Interviewer: A phenylalanine stands out in the loop near the end of our target, the mosquito Drebrin-like protein. Here are the sequences.

Target: MSIDLQKNRDSIVSAWKSVVDTKSSTNWALFTYEGQTNVLKVQETGEDGIAELAAELNSGKLQYGFVRVDNRETGIAKFVFINWQGEGAPTARKGTCAKHVRDVTNLLKGAHITVHATTEDDVEEARILEKLQKVVVNDFKVKDYSQANGRLSFFVFN

Starting 63-residue minibinder: MDPELRRQLAELEREFAARGLPRLVAKIRENVRLIEERFKHEKSRNRYAAKFIELLRAAGRRQ

The predicted pose of the binder on its target:
């Protein structure tokens, strides 16, 4: 069953535009399905980066994130698409929604990397920045994109 | 951060210390500091702290 990107298209595109606009304070947008349907909607946007977005991910949900990471020295931005499939989400939904990813990325353009994530540690800021460094070769400095001294993450040792 | 969330984190820190779980104690101390420093908005701090408490309780049950 195909994804419905038309019902809420204006709000979806508006949220995405806010993130790609480097003069906007909005630096992430999160999208989710309406109930158990294939209709995509904006769940929320925010200004506090990857860590704030990660707090809104839910182990029972299928969610998509679009994130701007700014270089504090130059203002140059990089963009990340997050394909979140929570571990507790129904298996049939995971299979169906996996087929939607290309349609979503064709609408929400401009990401330098896609991160496929199932747990909160998959979306830790430091891990995402390392992945960006591997793709954006020369002149990428993780420290210029990091939002904090020290490593804020949900990861707790088992 | 919301005082109630701070109280819950302090309670978890004391509990984990009493149980001899120093890695969880260290994680609480570091994250409480970073949560206060990192976010522009108090709403963001409270959201992160609430999620962190949820995950700490789950981790504590697995120990």
């Amino acid at each position: 069953m195909s994804i419905d990107l038309q019902k809420n298209r204006d709000s979806i595109v508006s949220a995405w535009k806010s993130v790609v606009d480097t003069k906007s304070s909005t630096n992430w947008a999160l999208f989710t399905y309406e109930g158990q349907t294939n209709v995509l909607k904006v769940q929320e946007t925010g200004e506090d980066g990857i860590a704030e977005l990660a707090a809104e991910l839910n182990s029972g949900k299928l969610q998509y994130g679009f994130v701007r990471v700014d270089n504090r020295e130059t203002g140059i931005a990089k963009f990340v698409f997050i394909n979140w499939q929570g571990e507790g989400a129904p298996t049939a939904r995971k299979g169906t929604c996996a087929k939607h990813v290309r349609d979503v990325t064709n609408l929400l353009k401009g990401a330098h990397i896609t991160v496929h994530a199932t747990t909160e540690d998959d979306v830790e800021e430091a891990r995402i920045l390392e992945k960006l460094q591997k793709v954006v070769v020369n002149d990428f400095k993780v420290k210029d994109y990091s939002q904090a001294n020290g490593r804020l993450s949900f990861f707790v040792f088992n | 951060m919301d005082p109630e969330l701070r109280r819950q984190l302090a309670e978890l820190e004391r509990e984990f210390a009493a149980r001899g779980l120093p890695r969880l104690v260290a994680k609480i101390r570091e994250n409480v500091r970073l949560i206060e420093e990192r976010f522009k908005h108090e709403k963001s701090r409270n959201r992160y702290a609430a999620k962190f408490i949820e995950l700490l309780r789950a981790a504590g049950r697995r120990q």

How do they meet?

Designer: The binder's second and third helices flank the target's loop around that phenylalanine, F154, while the turn between them meets an acidic patch around the target's D48. Every structure and every gain or loss in binding here is computed, and none has been checked by measurement. Each mutant is compared with the template, the best design so far.

Interviewer: What does F39Q do, in that turn?

Designer: It is predicted to impair binding severely. F39 lies against the target's D48, A51, E52 and L152, whereas the mutant has no reliable placement. Polar glutamine probably cannot replace the ring's broad nonpolar surface.

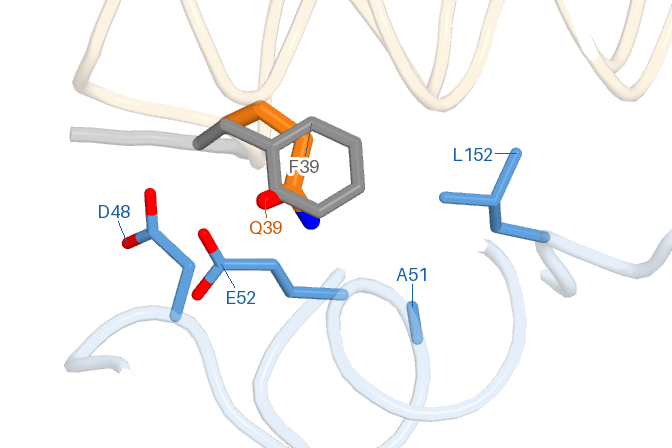
F39Q is overlaid on the earlier pose beside D48, A51, E52 and L152, with the old side chain gray, the new one orange and target residues blue. Each close-up shows one of several predicted models, with close polar atoms joined by dashes; some don't hold up in repeat predictions, and the text doesn't count them.

Interviewer: And F52V, in the third helix?

Designer: That is far inferior by the score. F52 rests on the target's F154, and with valine the binding mode becomes uncertain. The likely loss is a snug fit between two rings.

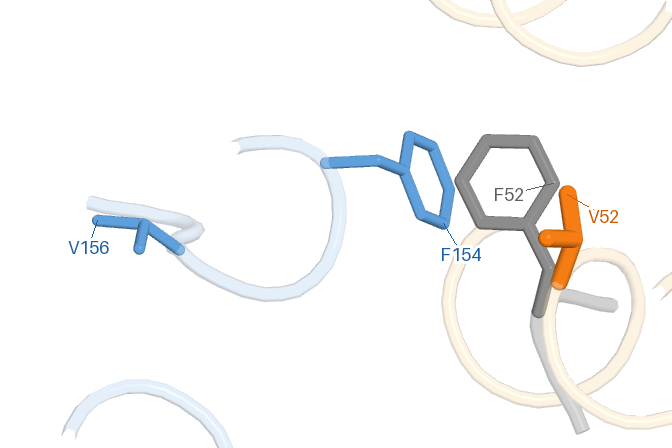
F52V is shown with the target's F154 and V156.

Interviewer: How about K27R, in the second helix?

Designer: Predicted binding is essentially unchanged, so lysine stays. K27 hydrogen-bonds to the target's S153 and to the backbone at S153 and F155. Arginine reaches the backbone at R151 and F155, apparently an even trade between long, positive donors.

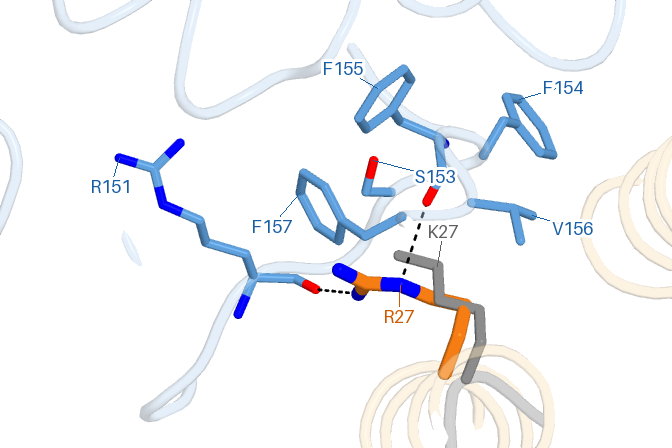
K27R is shown with the target's R151 and S153 through F157.

Interviewer: What about L24F, on the same helix?

Designer: This replacement is predicted to improve binding and enters the template. Both side chains touch the target's V156, but the ring may cover it better. Nearby, the binder's K27 switches a backbone bond from F155 to R151, and its R38 gains one to N149 while leaving L152, so the benefit may be partly indirect.

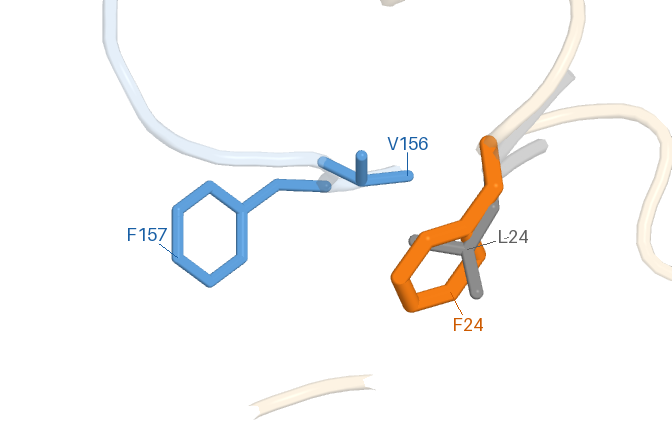
L24F is shown with the target's V156 and F157.

Interviewer: What happens with F52I?

Designer: The score puts it far below the template. In place of the ring's contact with the target's F154, there is no dependable pose. Isoleucine is larger than valine, but greasy bulk alone seems insufficient.

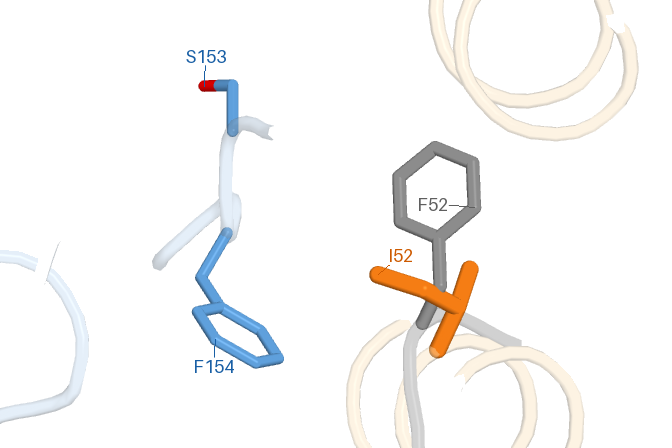
F52I is shown with the target's S153 and F154.

Interviewer: And F52Y?

Designer: Binding is predicted to suffer greatly. Tyrosine still meets the target's F154, but the binder's H41 and S44 each lose a contact with D48. Perhaps the hydroxyl shifts the helix. Together, these mutants suggest a need for phenylalanine's particular shape and nonpolar edge.

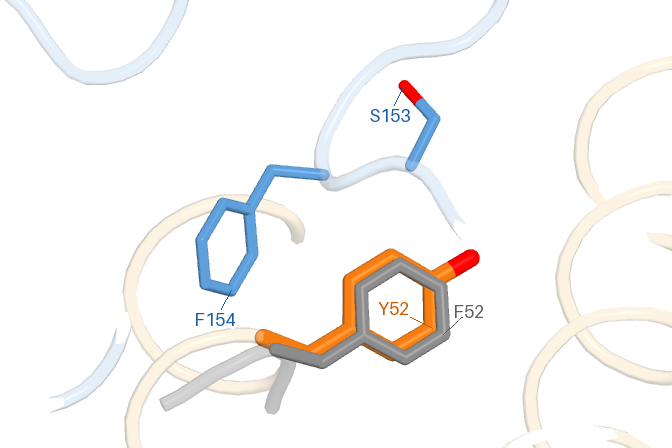
F52Y is shown with the target's S153 and F154.

Interviewer: Where does K27Y land?

Designer: Far behind, by the score. The template's lysine bonds to the target's R151 backbone and S153 and touches V156, while the mutant cannot be placed with confidence. A rigid, neutral ring may be unable to reach those acceptors.

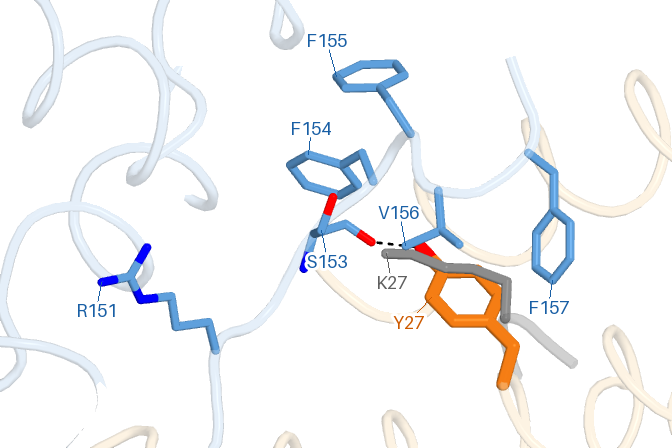
K27Y is shown with the target's R151 and S153 through F157.

Interviewer: What does R23E do, earlier in that helix?

Designer: It is predicted to weaken binding sharply. R23 touches the target's terminal N158 and bonds to its backbone; glutamate leaves no convincing pose. A negative charge plausibly suits this acidic target poorly, especially near its chain end.

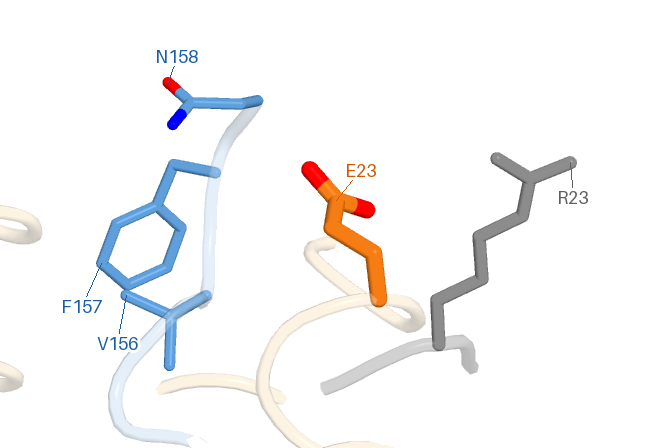
R23E is shown with the target's V156, F157 and N158.

Interviewer: And K43L, at the start of the third helix?

Designer: That mutant is greatly inferior by the score. K43 forms a salt bridge with the target's E44, which leucine cannot do, and the pose becomes unreliable. The charge pair probably helps position this end of the helix.

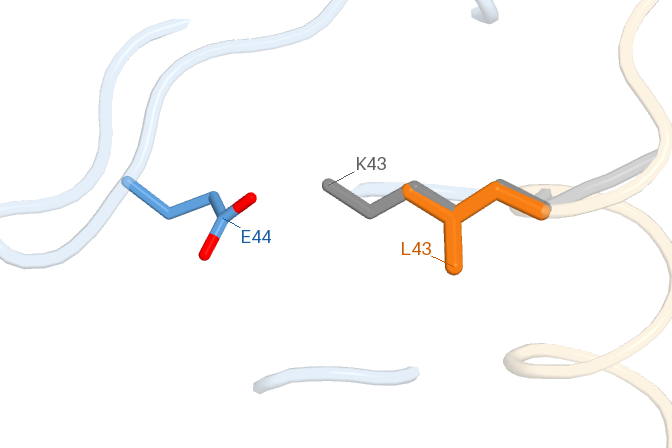
K43L is overlaid on the earlier pose beside the target's E44.

Interviewer: How does R23Y fare?

Designer: It brings a large predicted loss of binding. Tyrosine trades the target's N158 for contacts with V156 and F157, including a backbone bond to V156. Meanwhile, the binder's K27 and R38 lose backbone bonds to R151, N149 and G150. The new packing may come at the expense of the rest of the loop.

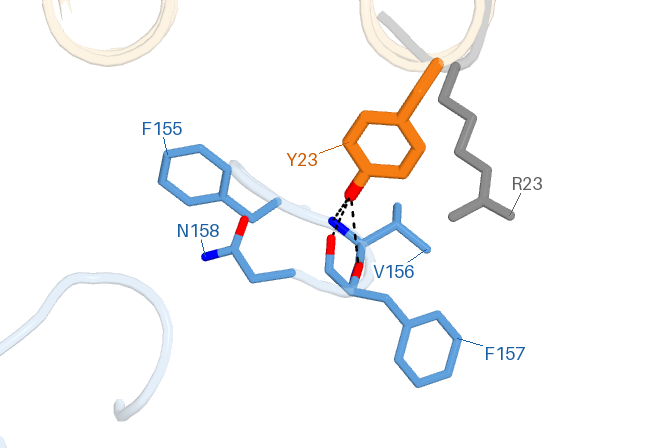
R23Y is shown with the target's F155 through N158.

Interviewer: What about F24Y?

Designer: It is about level by the score, and the template keeps phenylalanine. Either ring sits on the target's V156, so the hydroxyl appears to be tolerated without adding anything.

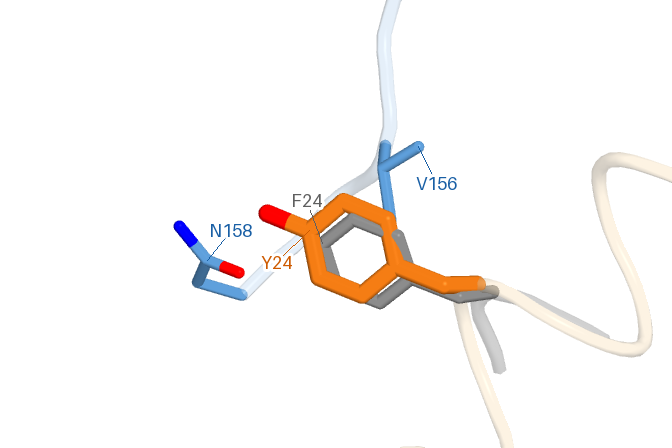
F24Y is shown with the target's V156 and N158.

Interviewer: And R33Y, in the second helix?

Designer: Predicted binding is badly impaired. Neither residue touches the target consistently, so direct contacts don't explain it. The binder's F24 moves from V156 to F157 and its K27 loses the R151 bond, hinting at an indirect effect.

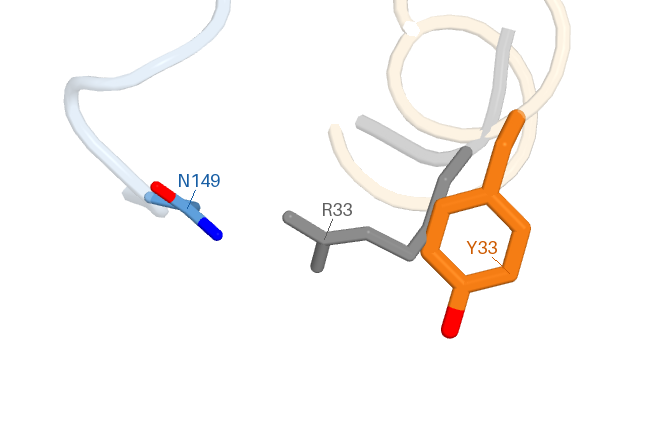
R33Y is shown with the target's N149.

Interviewer: What comes of N31V?

Designer: By the score, it is much inferior. N31 leans on the target's L152 and hydrogen-bonds to the S153 backbone, whereas valine yields no trustworthy pose. Its side chain cannot make that bond, and its branching may also suit the helix poorly.

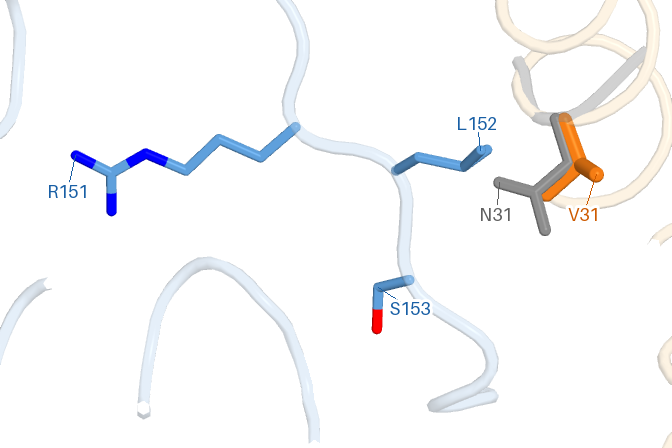
N31V is shown with the target's R151, L152 and S153.

Interviewer: How about K27H?

Designer: It is predicted to impair binding. Histidine bonds to the target's backbone at S153 and F155 but gives up lysine's bond to R151, and the binder's N31 loses touch with L152. Since arginine is tolerated here and neither ring is, reach and positive charge probably both matter.

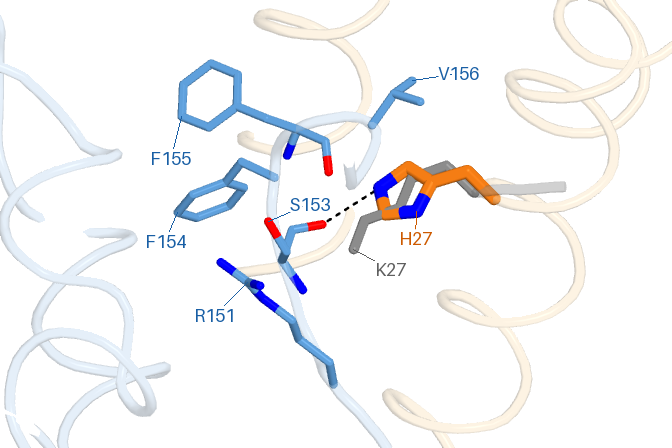
K27H is shown with the target's R151 and S153 through V156.

Interviewer: And R47K, in the third helix?

Designer: It is far superior by the score and becomes the template. Lysine keeps arginine's salt bridges to the target's E44, E52 and E56 and its packing on A55 and E56, and adds packing on E52. The binder's R38 also regains L152. A compact charged tip may fit better among the acids, though such modest contact changes don't fully explain the size of the gain.

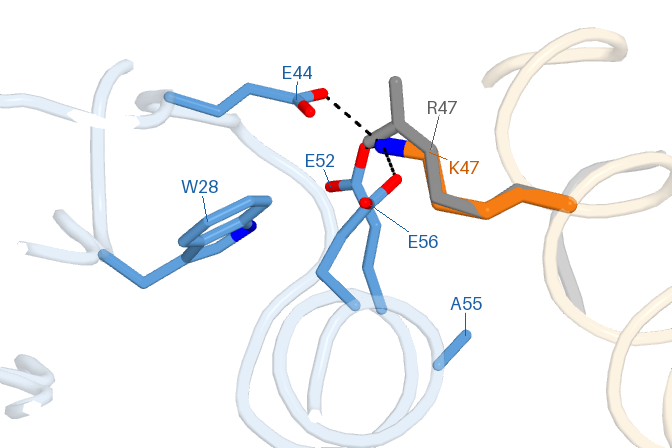
R47K is shown with the target's W28, E44, E52, A55 and E56.

Interviewer: What does R23E do on this template?

Designer: Again, it is predicted to impair binding heavily. Arginine now rests on the target's F157, while glutamate makes no lasting contact. The binder's K27 also loses its bonds to S153, and its N31 leaves L152, consistent with charge reversal loosening the helix's hold.

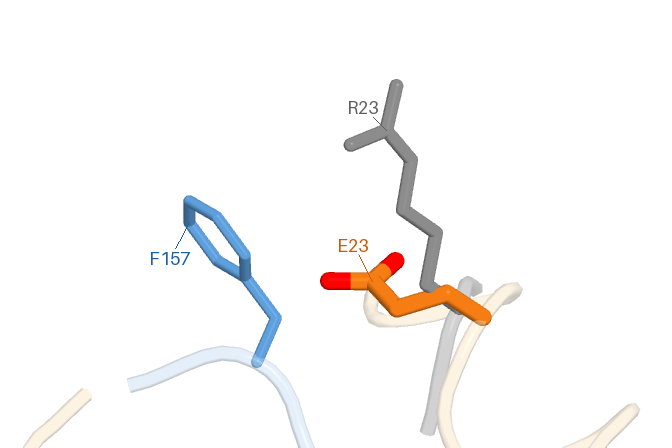
R23E is shown with the target's F157.

Interviewer: And R23Y on this template?

Designer: That is inferior by the score. Tyrosine keeps the contact with the target's F157 and adds V156 and a backbone bond to F155, while the binder's R38 loses L152. Extra contacts seemingly do not make up for the positive charge that both replacements at this position remove.

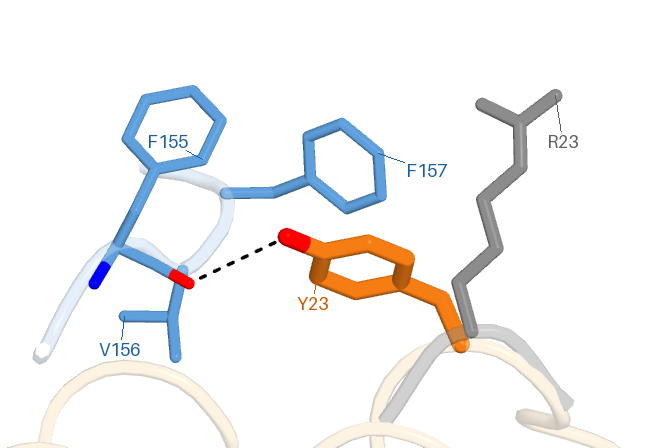
R23Y is shown with the target's F155, V156 and F157.

Interviewer: Which design is best overall?

Designer: The one carrying L24F and R47K. It is predicted to bind far better than the start, and its modelled interface is confident.

Final sequence: MDPELRRQLAELEREFAARGLPRFVAKIRENVRLIEERFKHEKSRNKYAAKFIELLRAAGRRQ

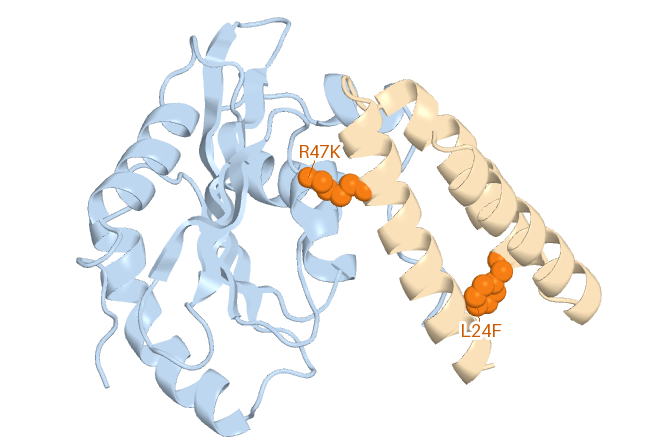
The final complex is shown with the target pale blue, the binder pale orange and the side chains that differ from the start as orange spheres.

Interviewer: So what does this target want from a binder?

Designer: The predictions favor phenylalanine at binder position 39, against the target's A51 and L152, and at 52, against F154, with phenylalanine or tyrosine at 24 over V156. The target's loop backbone is best served by lysine or arginine at 27 and asparagine at 31. Its acidic patch favors lysine at 43 and 47, and arginine is preferred at 23 and 33. The binder's L34, S44, Y48, K51 and L55 also carry the modelled interface, though they are untested.

The predictions argue against removing those positive charges, especially by placing an acid at 23. They also disfavor tyrosine or histidine at 27, valine at 31, glutamine at 39, and branched side chains or a ring hydroxyl at 52.